Client: A phenylalanine sits on a helix at this site on 6,7-dimethyl-8-ribityllumazine synthase, with a lysine one turn away. The target sequence is: MGQTFEGHLVAEGLKVGIVVGRFNEFITSKLLGGAEDALRRHGASEADVDVAWVPGAFEIPFAAKKMAESGKYDAIITLGTVIRGSTPHFDYVCNEVAKGVGALNMSTGIPVIFGVLTTDTIEQAVERAGTKAGNKGWEAAAAAIEMANLSKELSK

My starting nanobody is: QVQLVESGGGLVQAGGSLRLSCAASGFTISTHNFWWYRQAPGKEREWVAAINARGDNTWYADSVKGRFTISRDNAKNTVYLQMNSLKPEDTAVYYCNVLVRRRLTTKTDYWGQGTQVTVSA

In silico complex, binder last:
């Protein structure tokens, strides 16, 4: 049997950066609340969690890059909400954000978690921000904890 | 110390109107977004409406668009939900909700106790 590597859900001692988009703030504020709750429940100190607000989802990769390159964080959580209009602009924004966040994982070598809601309707986004479909921000923070710890295990 | 108290619920005939109030205490609402949710018996809580801090943006669930209006009066520290053209499916306990970030506590998500709205056929 080969070796199994796992990242434990223990946030004590982790330093985490959060980038959150202000556009659709009535939803993204709920995502942020969920992420902070998950970090706290897994042992993170509030002093070790930094939050950067950006105008919208399109600006998330820039701020996440700055935070990741600072060397201060074990993981970055990205939070935003993009809701489909009647134009292809929605797909363009979603693709650019996803590609930008994905590229940061490869270029910086620290976990950068994609916690951006991309939905067809406002109701779908609200449902994933603390109602019947859970909270995507909470899930993103849990993933950040796991990946930060897994990264440490894989680097031994 | 942060408290939300809903009022204005009751029994109303289909097609009627009610105005709900959410009186806030322990903080000043002027910089906070507010949400209304509702929960019918045996169902999950569902979102109804939201208003931003400035009061210049509002959002509604599809099921209530055109019938419900969220508003705020920062001077009275109160948020409102005007419900018109009520239907039996609007029967639920209605909750107001706010996020308040306070330096000395980890609790940020606050809910009222709710007010019952019953719409008879």
């Amino acid at each position: 049997m080969g070796q199994t590597f796992e990242g434990h859900l223990v946030a004590e001692g982790l330093k985490v950066g959060i980038v959150v988009g202000r556009f659709n703030e009535f939803i993204t504020s709920k995502l942020l609340g969920g992420a902070e709750d998950a970090l706290r429940r897994h042992g993170a100190s509030e002093a070790d969690v930094d939050v950067a607000w950006v105008p919208g989802a399109f600006e998330i990769p820039f701020a996440a890059k700055k935070m990741a390159e600072s060397g201060k964080y074990d993981a970055i959580i990205t939070l935003g909400t993009v809701i489909r209009g009647s134009t292809p602009h929605f797909d363009y924004v979603c693709n650019e954000v996803a590609k930008g966040v994905g590229a940061l994982n490869m270029s910086t070598g620290i976990p950068v978690i994609f916690g951006v809601l991309t939905t067809d309707t406002i109701e779908q986004a609200v449902e994933r921000a603390g109602t019947k479909a859970g909270n995507k921000g909470w899930e993103a923070a849990a993933a950040a904890i796991e990946m930060a710890n897994l990264s440490k295990e894989l680097s031994k | 110390q942060v408290q939300l108290v809903e009022s204005g619920g009751g029994l109303v005939q289909a097609g009627g109107s009610l105005r709900l109030s959410c009186a806030a205490s322990g903080f000043t609402i002027s910089t906070h977004n507010f949400w209304w949710y509702r929960q019918a018996p045996g169902k999950e809580r569902e979102w109804v409406a939201a208003i931003n801090a400035r009061g210049d943006n509002t959002w509604y669930a599809d099921s209530v668009k055109g019938r419900f209006t969220i508003s705020r009066d920062n001077a009275k520290n109160t948020v409102y939900l005007q419900m018109n053209s009520l239907k039996p499916e609007d029967t639920a306990v209605y909750y107001c909700n706010v996020l308040v970030r306070r330096r000395l506590t980890t609790k940020t998500d606050y809910w009222g106790q709710g007010t019952q709205v019953t719409v008879s056929a």

Where do they meet?

Consultant: All structures and binding outcomes here are computed estimates, with nothing measured. Numbering runs sequentially along each chain, without an antibody scheme.

The binder's W35, A50 and W59 gather around that target phenylalanine, F26. From CDR3, N97, L99 and D109 meet the target's K30, while R101 pairs with its E36 and T106 rests on its R40. The binder's framework W47 lies against target I122, E123 and V126. Each variant is compared with the baseline, the best design so far.

Client: What does N97L/D109L in CDR3 do?

Consultant: Computed binding goes down sharply. In the baseline, N97 hydrogen-bonds to the target's K30 and D109 forms a salt bridge with it. Leucines can do neither, which probably leaves the lysine's charge poorly satisfied. The variant has no reliable docked structure.

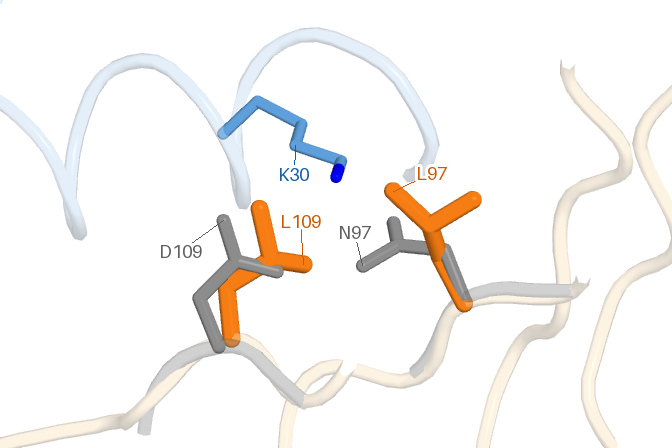
N97L/D109L overlaid on the earlier pose near target K30, with old side chains gray, new ones orange and target residues blue. Only one of the repeated predictions is pictured each time, with dashes for its possible hydrogen bonds; the discussion ignores those that don't recur across predictions.

Client: And N97S/D109N, at the same positions?

Consultant: That is also expected to reduce affinity greatly, and its placement is uncertain. Both residues stay polar, but serine has less reach and asparagine lacks aspartate's charge. Polarity alone seems insufficient around the target's K30.

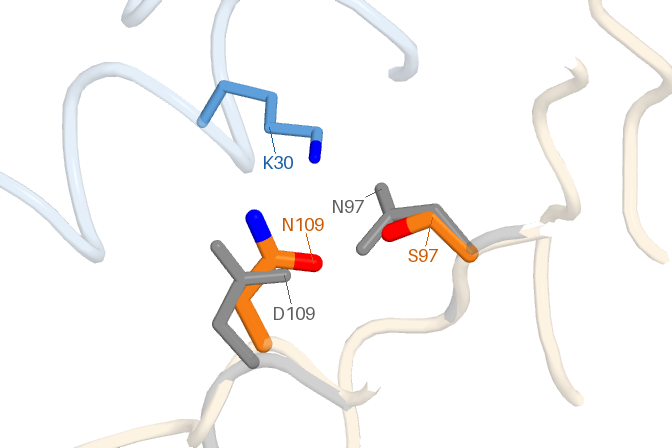
N97S/D109N overlaid on the earlier pose near target K30.

Client: What about A50V in CDR2?

Consultant: By the model, it is less likely to bind. Alanine's methyl group sits against the target's F26, and branched valine may crowd that ring, though there is no dependable pose to confirm it.

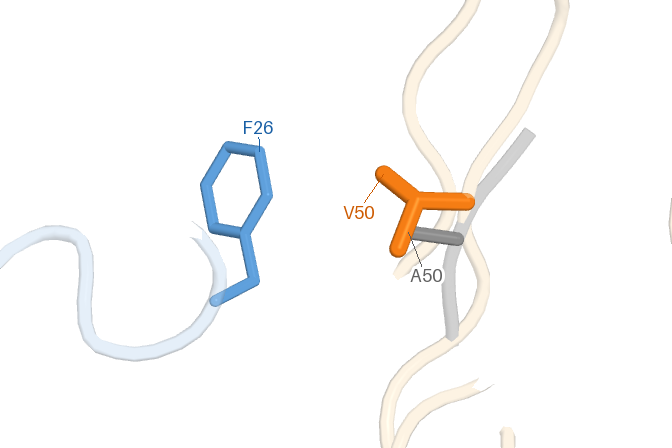
A50V beside target F26.

Client: How does W59F, also in CDR2, fare?

Consultant: Computed binding goes down. W59 lies against the target's F26, and phenylalanine offers a smaller aromatic face. That may matter in this design, but the variant's contacts cannot be trusted.

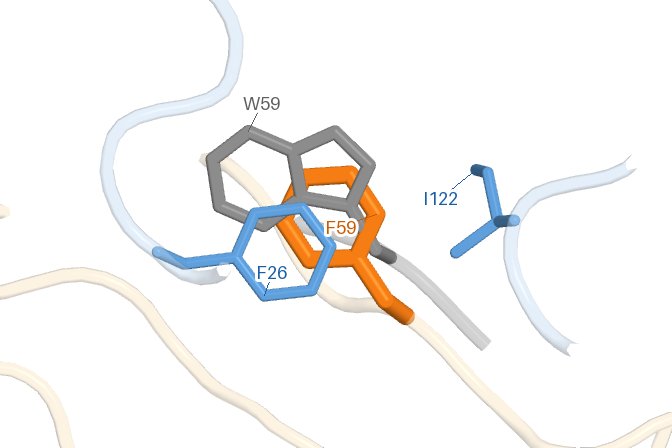
W59F with target F26 and I122.

Client: What happens with N97F/L99Y?

Consultant: A large drop in affinity is expected. N97 loses its ability to hydrogen-bond to the target's K30, and a tyrosine replaces the leucine covering target S29 and K30. These rings may be too bulky, although no clear binding arrangement emerges.

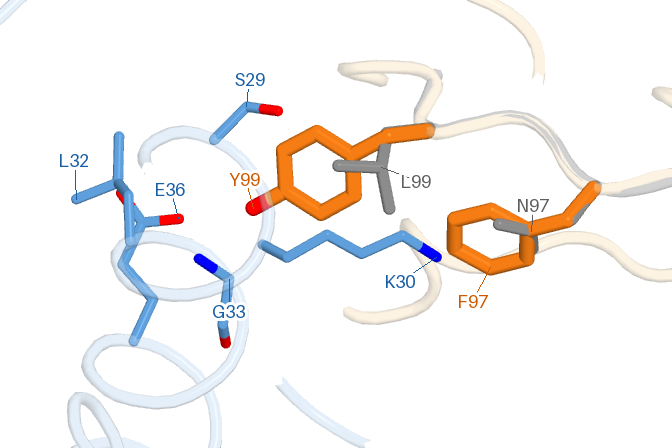
N97F/L99Y overlaid on the earlier pose, with target S29, K30, L32, G33 and E36.

Client: And L99R/T106E/D109Y?

Consultant: It is far less likely to bind, by the model, and does not dock convincingly. Glutamate at 106 could in principle pair with the target's R40. However, the other swaps put a positive charge near the target's K30 and remove its acidic partner, plausibly an unfavorable combination. We stay with the starting design.

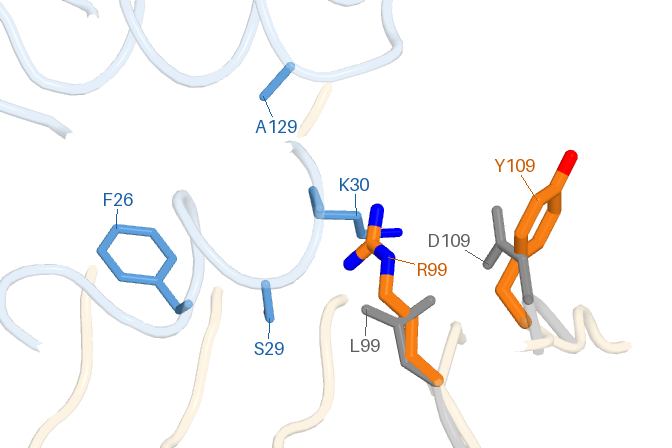
L99R and D109Y overlaid on the earlier pose, with target F26, S29 and K30.

Client: What does N33I/L99S/T106F give, across CDR1 and CDR3?

Consultant: Computed binding goes up substantially, making this the new baseline. The binder's N33 only grazes the target, whereas I33 settles against target E25 and F26. At 106, threonine's contact with target R40 grows into a phenylalanine contact spanning E36, R40, E46 and V49. S99, though, retains little of leucine's hold on the helix.

The pose also shifts: binder W35 gains target S29, the backbone of binder K107 hydrogen-bonds to target E36, and binder W47 leaves target E123. Added nonpolar packing probably helps, but no single swap can take the credit.

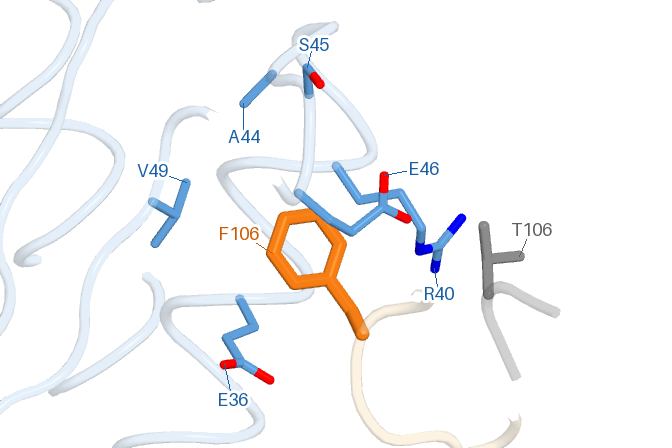
T106F, with the designs overlaid, among target E36, R40, A44, S45, E46 and V49.

Client: From there, what about S99L/L104G?

Consultant: This is expected to enhance affinity, and both swaps carry forward. Leucine at 99 again covers the target's S29 and K30, where its nonpolar bulk suits the lysine's hydrocarbon stem. Position 104 only brushes target E46, before and after. The contacts point toward L99, although glycine could also alter the loop's shape.

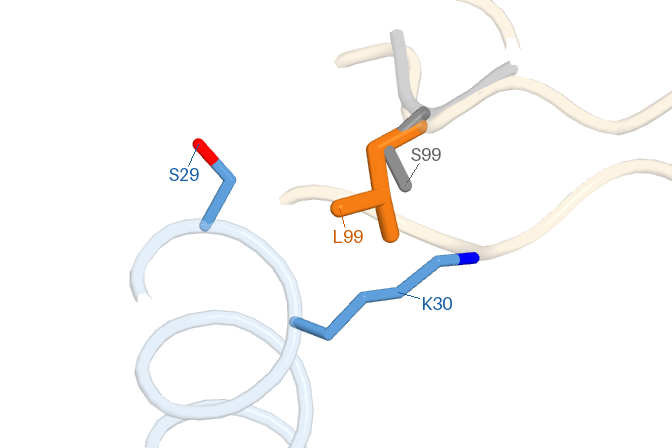
S99L beside target S29 and K30.

Client: What does N97L do by itself?

Consultant: Computed binding falls steeply. The hydrogen bond to the target's K30 disappears, and leucine scarcely reaches it. The binder also loses D109's salt bridge and L99's packing there. New hydrogen bonds, from binder Y37 to target K30 and binder N52 to target E25, evidently fail to compensate. N97 appears to help organize the whole group around the lysine.

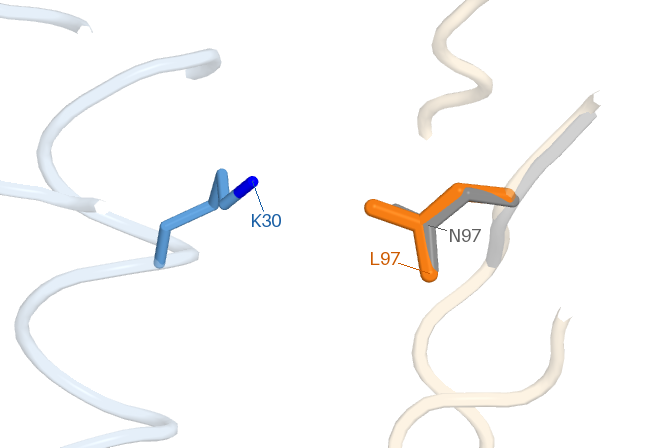
N97L beside target K30.

Client: And K107I in CDR3?

Consultant: By the model it is more likely to bind, so it joins the baseline. Isoleucine keeps the backbone hydrogen bond to the target's E36 and adds packing against L32 and E36, while binder F106 gains target A44. The binder gives up an R101 salt bridge and a T105 backbone hydrogen bond, both with target E46. A hydrophobic side chain beside the target's leucine seems worth that exchange.

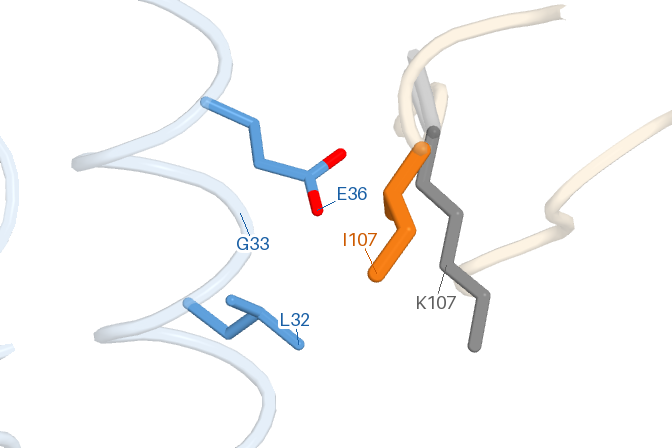
K107I with target L32, G33 and E36.

Client: How does I33N/T105R/F106P compare?

Consultant: It is expected to reduce affinity considerably. Asparagine at 33 merely skims target E25 and F26, and proline at 106 keeps only target E36 and E46 from phenylalanine's broad patch. R105, like threonine, hardly meets the target, and binder W35 loses target S29. Reduced packing is the likely cause, though the swaps' shares are unknown.

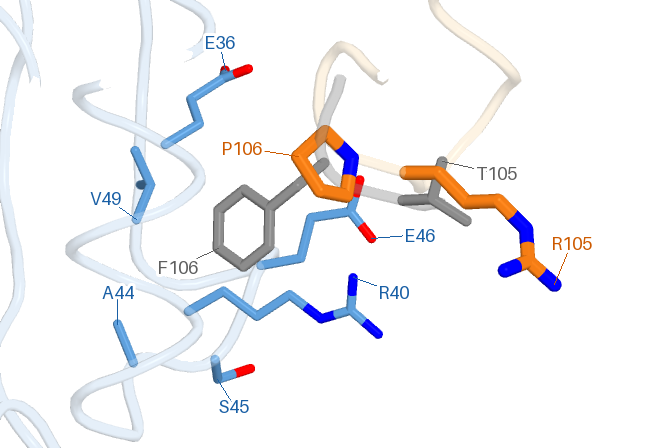
T105R and F106P with target E36, R40, A44, S45, E46 and V49.

Client: What about W59A/D109Q?

Consultant: Computed binding goes down a long way. A59 still touches the target's F26, but with a much smaller surface, and Q109 offers target K30 a neutral hydrogen bond in place of a salt bridge. Binder N57 moves against F26 and the F106 backbone bonds to target E46, yet binder W35, W47 and F106 each lose some packing. Either swap could be responsible.

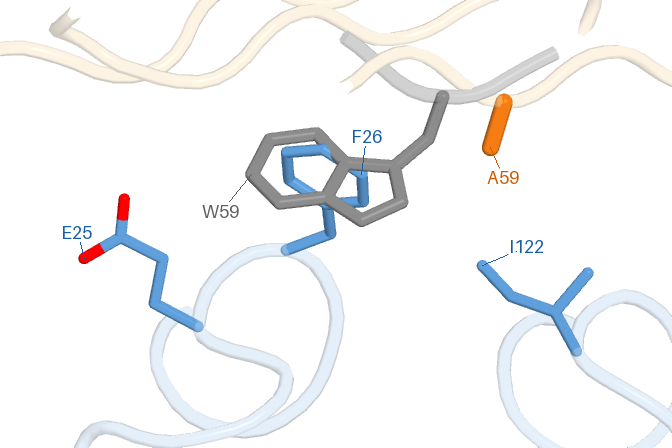
W59A with target E25, F26 and I122.

Client: And G104K?

Consultant: Predicted affinity is essentially unchanged, and the baseline keeps glycine. Lysine might pair with the target's E46, but like glycine it only comes fleetingly close. This loop position seems peripheral.

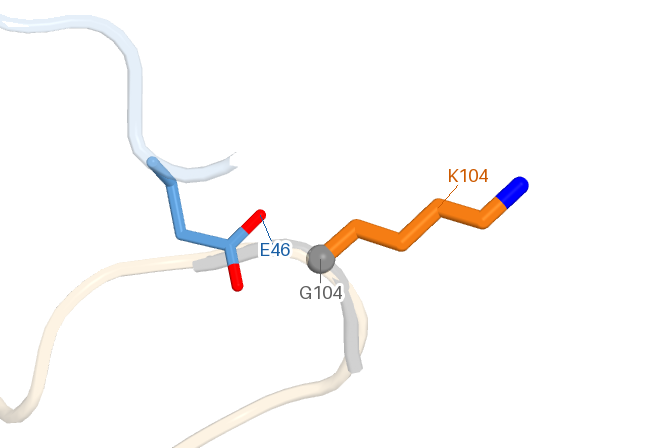
G104K near target E46.

Client: What comes of I33L/A50E/W59I?

Consultant: The model makes binding much less likely and leaves the pose unresolved. All of these binder positions normally touch the target's F26. The variant reshapes one side chain, removes an aromatic ring and puts a charge against a nonpolar surface. The glutamate looks particularly unsuitable, but its effect is not isolated.

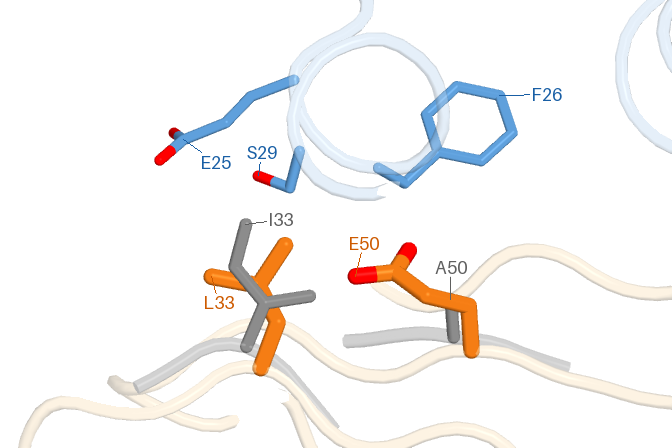
I33L and A50E with target E25, F26 and S29.

Client: How about L99I/D109F?

Consultant: Lower affinity is expected. I99 preserves leucine's contacts with target S29 and K30. F109 lies against target K30 and G33 but cannot form aspartate's salt bridge. The missing charge is the likelier explanation, though isoleucine's different branching could contribute.

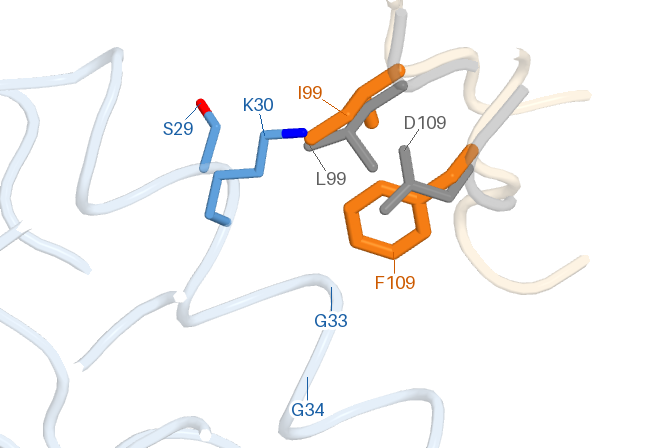
L99I/D109F with target S29, K30, G33 and G34.

Client: What does W59F do on the present baseline?

Consultant: Computed binding holds about level, and W59 stays. Phenylalanine maintains the contact with the target's F26, although binder I107 slips away from target L32. The same swap lowers computed binding in the starting design, so perhaps the packing added since then makes a smaller ring tolerable.

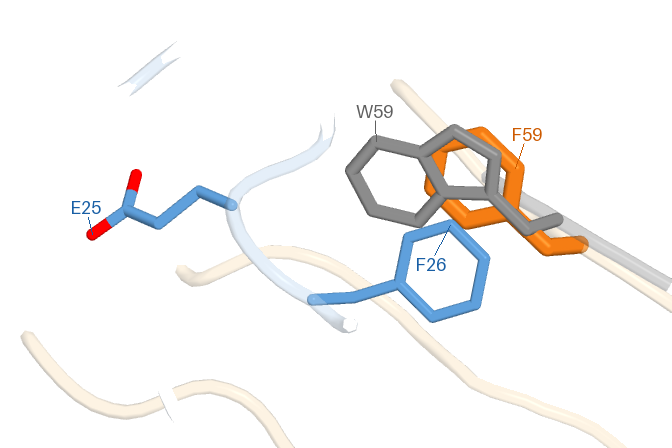
W59F with target E25 and F26.

Client: And N97D/D109Y?

Consultant: Computed binding goes down. D97 takes over the salt bridge to the target's K30, while Y109 hydrogen-bonds to the target backbone at K30 and G34 and rests on G33. These contacts look reasonable and do not readily explain the decline. The lysine may be better served by a neutral amide at 97 and an acid at 109.

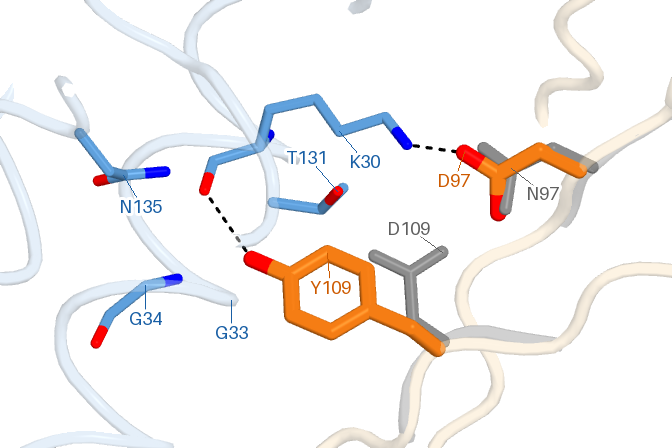
N97D/D109Y with target K30, G33, G34, T131 and N135.

Client: Which design comes out best overall?

Consultant: The one carrying N33I/L104G/T106F/K107I, with leucine restored at 99. It has a confidently predicted interface and is expected to bind far better than the start. Its sequence is: QVQLVESGGGLVQAGGSLRLSCAASGFTISTHIFWWYRQAPGKEREWVAAINARGDNTWYADSVKGRFTISRDNAKNTVYLQMNSLKPEDTAVYYCNVLVRRRGTFITDYWGQGTQVTVSA

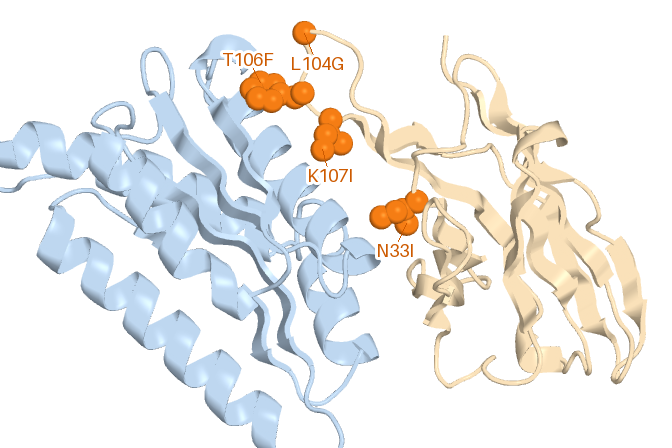
The final complex, with the target pale blue, the binder pale orange and side chains differing from the start as orange spheres.

Client: So what does this target want from a binder?

Consultant: The predictions favor a nonpolar enclosure for the target's F26, built from binder I33, W35, W47, A50 and W59. They prefer alanine to valine at 50 and an aromatic ring at 59, where phenylalanine suffices only in the improved design.

For the target's K30, they favor a hydrogen-bonding asparagine at binder 97, leucine at 99 and aspartate at 109. Every variant replacing D109 has lower computed binding, although each also carries another swap.

Farther along, they favor hydrophobic CDR3 side chains: isoleucine at 107 against target L32 and E36, and probably a large ring at 106 across the patch around target R40 and V49. Binder R101 supplies a salt bridge to target E36, while 104 accepts glycine or lysine. By the model, the things to avoid are crowding F26 or placing charge against it, stripping away the packing from binder 33 and 106, and replacing K30's polar partners with nonpolar ones.